The target is an acyl carrier protein from Nocardioides, a small helical protein whose family carries growing acyl chains on a cofactor attached to a conserved serine. The binder is a nanobody, a single antibody domain that makes most of its contacts through three loops, CDR1 to CDR3. Both structures and outcomes here were computed, not measured: each candidate was judged on a predicted complex and on how favorable its interface looked.

The target sequence, possibly one domain of the full protein, was: MTSAPHDDVHADIAELLAQIIEVPVSEITPQARFVEDLAVDSLSLLELVIGIEERFGVVIPDSEVIGLVRVEDATTYVVRAAV

The site centers on the helix running from S42 to I50, with neighboring surface from D62 to V69. Its greasy residues, chiefly L43, L45, L46, I50, V65 and I66, are ringed by acids: D41, E47, E53, E54 and D62. A binder therefore meets an oily patch with a negative rim.

The starting nanobody, numbered straight along the chain, was: QVQLVETGGGLVQAGGSLRLSCVASGGSISTYDVGWFRQAPGKERDFVAGINSDGGRTYYQDSVKGRFTISRDNAKNTVYLQMNSLKPEDTAVYYCKAFTLLSGGGLELIHVWGRGTLVTVSS

The predicted pose of the binder on its target:
Amino acid sequence: MTSAPHDDVHADIAELLAQIIEVPVSEITPQARFVEDLAVDSLSLLELVIGIEERFGVVIPDSEVIGLVRVEDATTYVVRAAV
Amino acid sequence: QVQLVETGGGLVQAGGSLRLSCVASGGSISTYDVGWFRQAPGKERDFVAGINSDGGRTYYQDSVKGRFTISRDNAKNTVYLQMNSLKPEDTAVYYCKAFTLLSGGGLELIHVWGRGTLVTVSS
């Protein structure tokens, strides 16, 4: 894993999520919590997971989805999964 | 807990229509978001369509957008998938799944899978 892919992965995830919940991408910071800060509902999170899997060619098991509390949690998972 | 049964599958010619039902028992579906998924032989399970708990928001995989419509009738404890303009590539076992957010600040998908209903689309 390298530090350069992390920022690129975050930018892609933020773009996907901004389109799903229809907010400016600037609101989607690494520290933002999906539920408490961004009001993401479970359908929107599912849409994000599907978009991430398609964009990055990874699989996010249901057991890992429950650990996705902040945007950076998704970024970290993708960086580790996409070797 | 909530149990899901998929019905409405069958054999249909390309261009035809089917309506699938996801019938819940053992509890109410009304607080759950629901998604339809499908699995063709030898493939992984793919997302098809989703609907939130009050029916106000839907999401569709690009390959079915414009052809499939997800809807819900909470009074009947049922979620539907209307499938129009069916193509041979829509052939799969179709499953529904219910999910919701947990209280207390966490996000959880509660995985309640049905047994599936087979849809076969012949050319």

In its modelled complex, D33 in CDR1 hydrogen-bonded to S42 and to the backbone of L43. R57 in CDR2 paired with E47, and K97 in CDR3 paired with D62. F99, also in CDR3, lay against S42, L43 and L46, while F37 and F47 from the framework added more greasy contact at L46. Each candidate below was compared with the working design, the best found up to that point.

The first candidate carried I51W. I51 sat in CDR2 and only grazed the target's L43. One would have expected this variant to bind more weakly than the working design, which stayed as it was. The model could not settle on a placement for W51, perhaps because so large a ring had little room there.

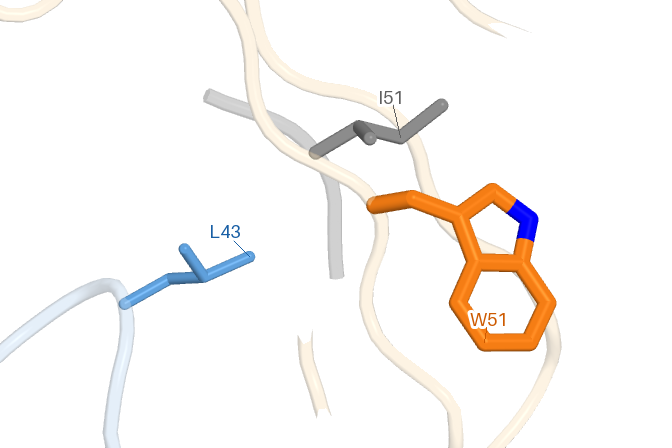
Close-up of I51W, with the old side chain in gray, the new one in orange and the target's L43 in blue. Dashes in these pictures mark polar contacts in a single prediction; the text counts only contacts that most of the models share.

The next candidate put a slimmer side chain at the same place, I51M. Following this swap, the predicted complex showed about the same binding, and I51 was kept. M51 made the same glancing contact with L43, while the binder's F47 now also rested on L43. Methionine is flexible and still greasy, which probably made it an even trade.

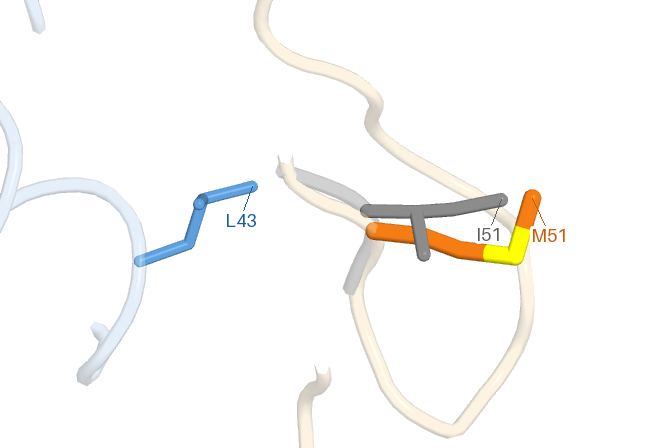
Close-up of I51M beside the target's L43.

L101I came next, in CDR3, where L101 lay against the target's D41 and S42. For this variant, the interface was predicted to bind no differently, so L101 stayed. I101 held the same two contacts, and the binder's L107 picked up L68. The two side chains are equal in size and greasiness, which fits the level result.

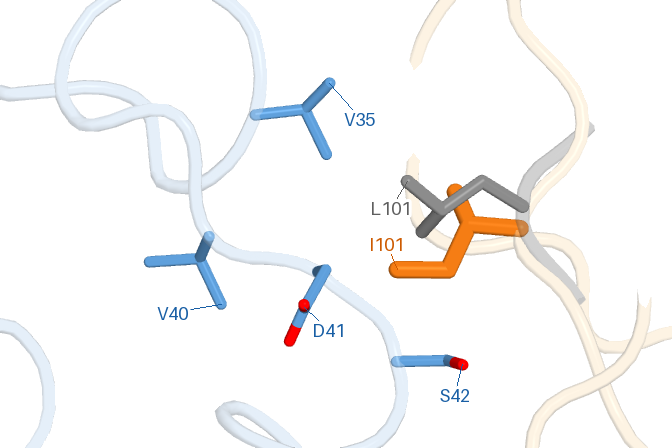
Close-up of L101I, with the target's V35, V40, D41 and S42.

One position earlier in CDR3, T100 just brushed the target's S42, and the swap was T100S. With it in place, predicted binding stayed level, and T100 was retained. S100 brushed S42 in the same way. Serine keeps threonine's hydroxyl and drops only a methyl, so little was likely to change at so light a contact.

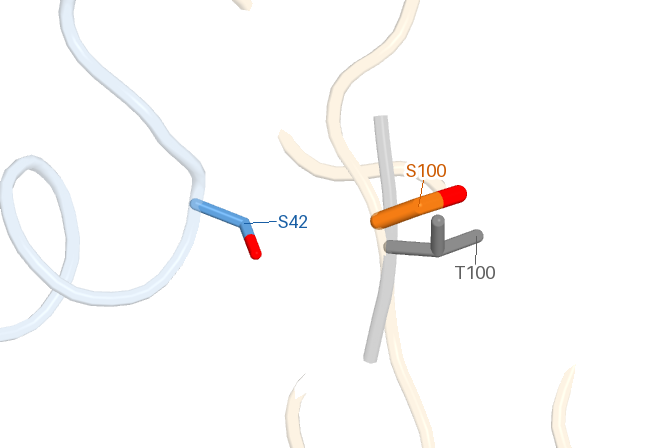
Close-up of T100S beside the target's S42.

G50M returned to CDR2, where G50, with no side chain to offer, barely met the target's L43. One would have expected the candidate to bind more weakly than the working design, which was left unchanged. M50 had no reliably modelled position. A long side chain may simply have been too much for this tight spot.

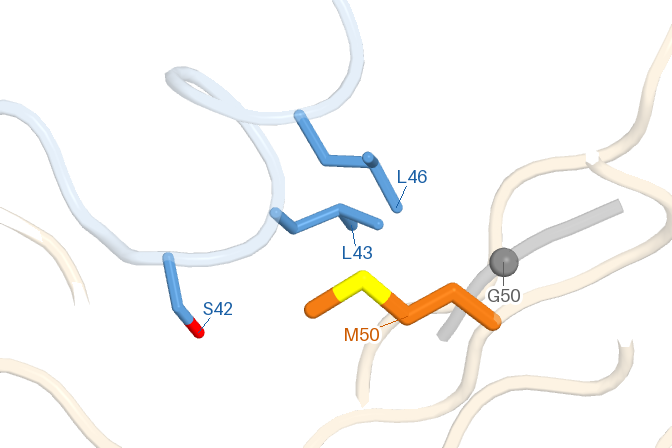
Close-up of G50M, with the target's S42, L43 and L46.

The same glycine was then given the smallest possible side chain, G50A. Following the swap, the predicted complex showed improved binding, and A50 was carried forward. A50 lightly touched both L43 and L46 on the target. A single methyl probably added a little greasy contact without needing much space.

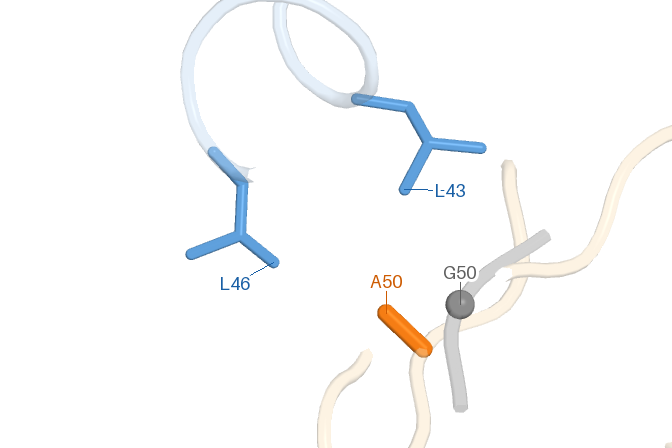
Close-up of G50A, with the target's L43 and L46.

D33N tested the CDR1 aspartate that hydrogen-bonded to the target's S42. For this variant, the interface was predicted to bind worse, so D33 stayed. N33 kept a hydrogen bond to S42, so the listed contacts alone don't account for the drop. What asparagine lacks is the negative charge, and a charged partner often makes the stronger hydrogen bond.

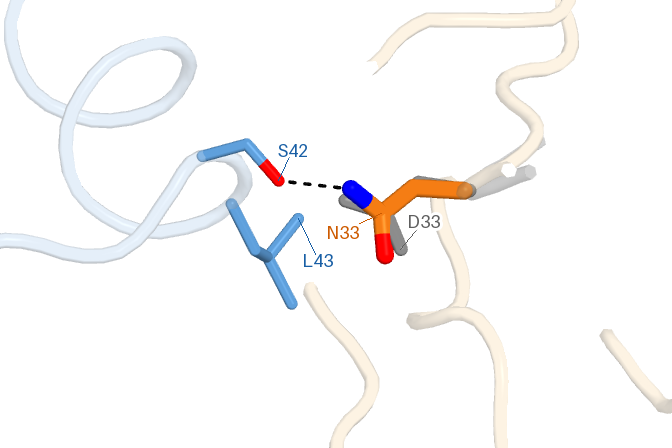
Close-up of D33N, with the target's S42 and L43.

R57L went to the heart of CDR2. In the working design, R57 formed salt bridges with the target's D41 and E47, lay on L43 and hydrogen-bonded to S44. With leucine in place, predicted binding fell sharply, and R57 was kept. L57 only grazed D41 and L43. Leucine has no charge to offer the two acids, which likely explains much of the loss.

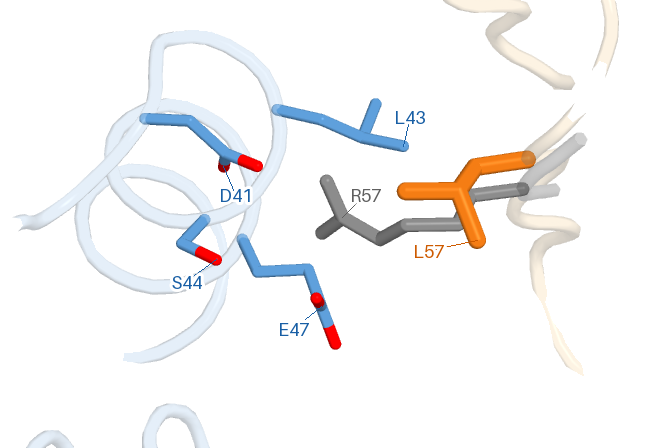
Close-up of R57L, with the target's D41, L43, S44 and E47.

F99V turned to CDR3, where F99 covered the target's S42 and L46. One would have expected this candidate to bind far more weakly than the working design, which kept its phenylalanine. V99 could not be placed with confidence. Valine is greasy but short, and may have been too small to fill the space.

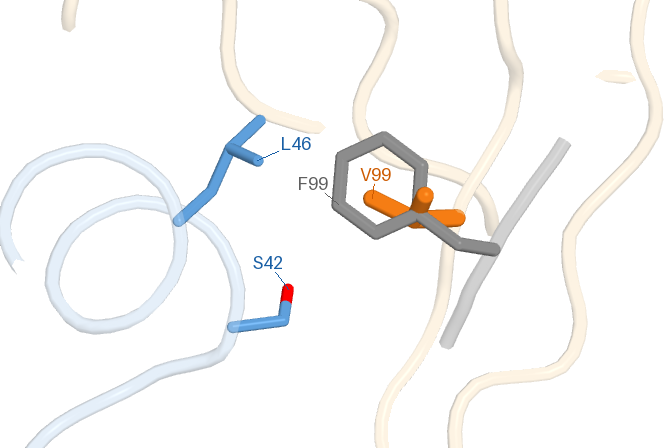
Close-up of F99V, with the target's S42 and L46.

F99W tried the opposite change in size at that position, again replacing a ring that lay on S42 and L46. Following the swap, the predicted complex showed impaired binding, and F99 remained. W99 still lay on L46 but no longer on S42, even though the backbone of the binder's G106 gained a hydrogen bond to E36. The larger ring probably fitted less well.

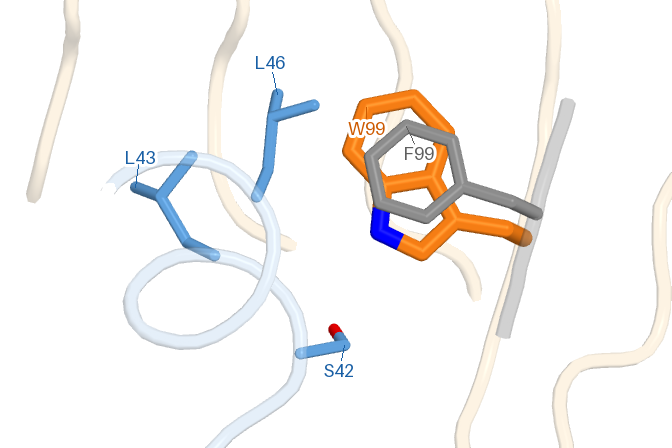
Close-up of F99W, with the target's S42, L43 and L46.

In Y59N, the swap removed a CDR2 tyrosine that lay against the target's E47. For this variant, the interface was predicted to bind worse, so Y59 was retained. N59 still reached E47. Asparagine is smaller and has no aromatic ring, so it probably covered less of the surface there.

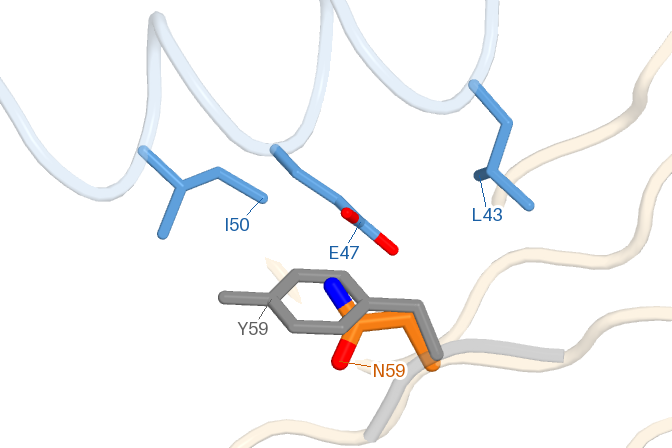
Close-up of Y59N, with the target's L43, E47 and I50.

L102T changed a CDR3 leucine that had no steady contact with the target. With threonine in place, predicted binding rose, and T102 joined A50 in the working design. T102 now lay on I66, as did E108, while L107 reached L46 and shared a backbone hydrogen bond with I66. The salt bridge from R57 to E47 and the contact of H111 with D62 were lost, so the gains around I66 presumably outweighed them.

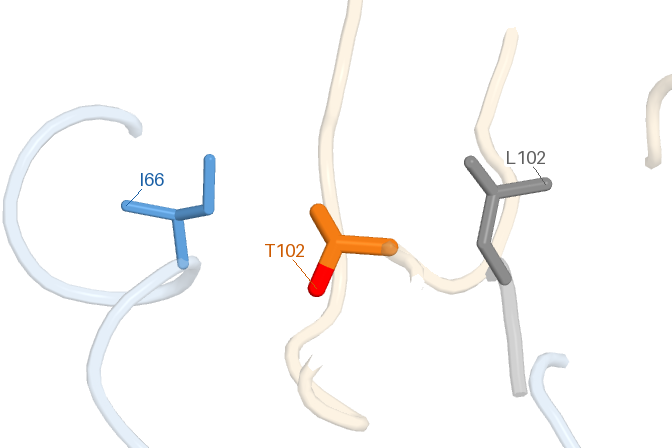
Close-up of L102T beside the target's I66.

D33N was then tried again, this time with A50 and T102 present; D33 still hydrogen-bonded to the target's S42. One would have expected this candidate to bind far more weakly than the working design, which kept D33. N33 again held its bond to S42, and R57 regained E47, but L101 lost V35, and T102 and L107 lost their contacts with I66. The missing charge remains the simplest explanation.

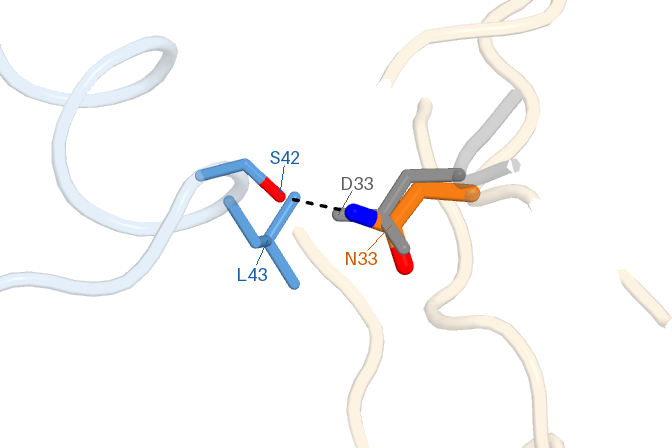
Close-up of D33N in the later working design, with the target's S42 and L43.

A50G reversed the earlier alanine swap, taking away a methyl that lightly touched the target's L43 and L46. Following it, the predicted complex showed badly impaired binding, and A50 stayed. G50 only grazed L43. F47 gained L46 and R57 regained E47, yet T102, L107 and E108 all lost contacts with I66. Glycine is more flexible as well as smaller, which may have loosened the loop.

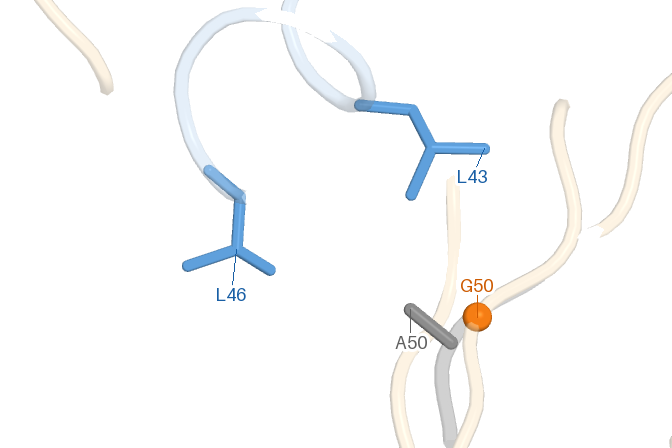
Close-up of A50G, with the target's L43 and L46.

F99L came back to the CDR3 phenylalanine, which now lay on the target's S42, L43 and L46. For this variant, the interface was predicted to bind better, and L99 was carried forward. L99 kept S42 and L46, and F37 and F47 both settled on L46, although D33 now sat close to the like-charged D41. Leucine is greasy, longer than valine and slimmer than tryptophan, so its size may have suited the pocket.

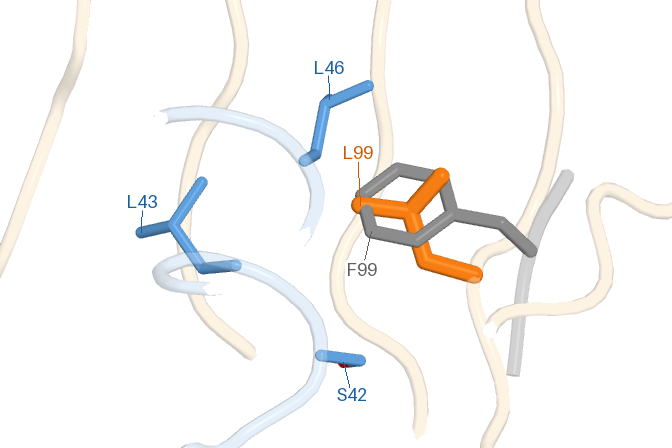
Close-up of F99L, with the target's S42, L43 and L46.

T102M replaced the threonine resting on the target's I66 with a longer, greasier side chain. With it in place, predicted binding fell, and T102 stayed. M102 still lay on I66, and the awkward closeness of D33 to D41 was even relieved. The contacts do not explain this result.

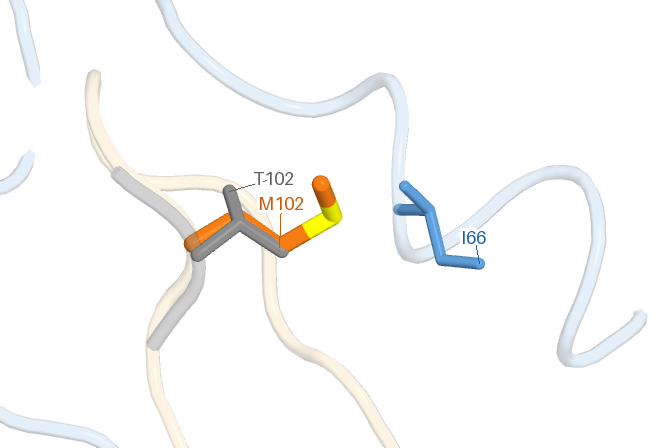
Close-up of T102M beside the target's I66.

G106L added bulk to a CDR3 glycine that lightly touched the target's L45, I66, L68 and V69. One would have expected this candidate to bind far more weakly than the working design, which kept G106. L106 grazed only I66 and V69, while L99 and L107 lost L46 and T102 lost I66. The added bulk probably pushed neighboring residues out of place.

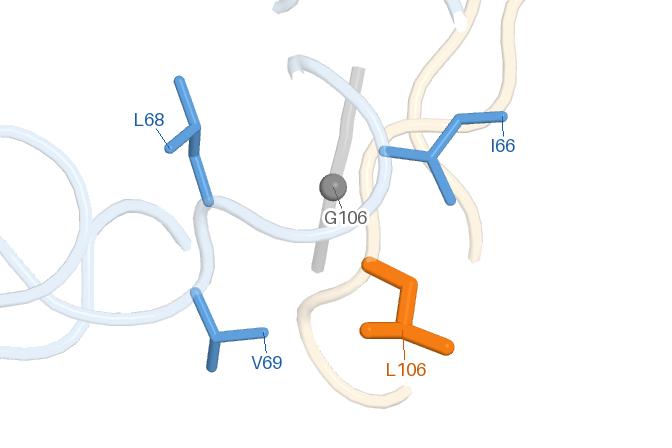
Close-up of G106L, with the target's I66, L68 and V69.

That was the last candidate, so the best design overall was the start plus G50A, L102T and F99L. It was predicted to bind far better than the start, though its modelled interface earned only moderate confidence. Its sequence was: QVQLVETGGGLVQAGGSLRLSCVASGGSISTYDVGWFRQAPGKERDFVAAINSDGGRTYYQDSVKGRFTISRDNAKNTVYLQMNSLKPEDTAVYYCKALTLTSGGGLELIHVWGRGTLVTVSS

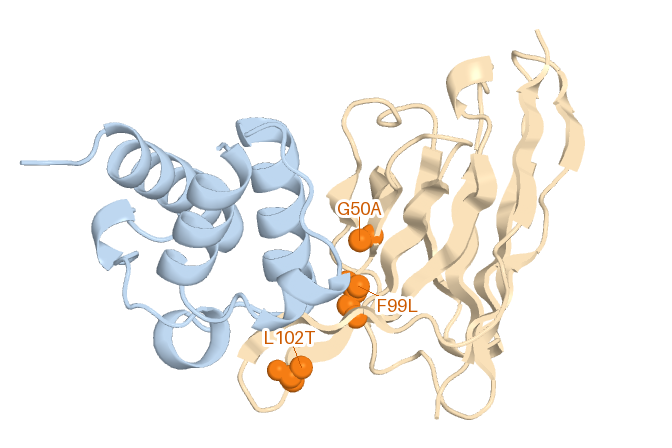
The whole final complex, with the target in pale blue, the binder in pale orange and the changed side chains as orange spheres.

What did this target want from a binder? The predictions favored a positive charge facing the acidic rim: R57 was far better than leucine, and in the final model it paired with D41, while K97, never varied, paired with D62. They also favored a true aspartate at 33, since asparagine did worse in both backgrounds despite keeping its bond to S42. Over the greasy helix, position 99 called for a mid-sized side chain. Leucine did best, though it was tried only after A50 and T102 were in, while valine and tryptophan both fell short of phenylalanine.

Close-packed spots needed restraint. Position 50 favored alanine over both glycine and methionine, 106 favored glycine over leucine, and 51 accepted methionine but not tryptophan. Y59 was worth keeping over asparagine, and T102 over leucine or methionine, for reasons the contacts only partly show. Positions 100 and 101 tolerated close relatives. The swaps to avoid were those that removed charge at 33 or 57, or forced bulk into tight parts of the loops.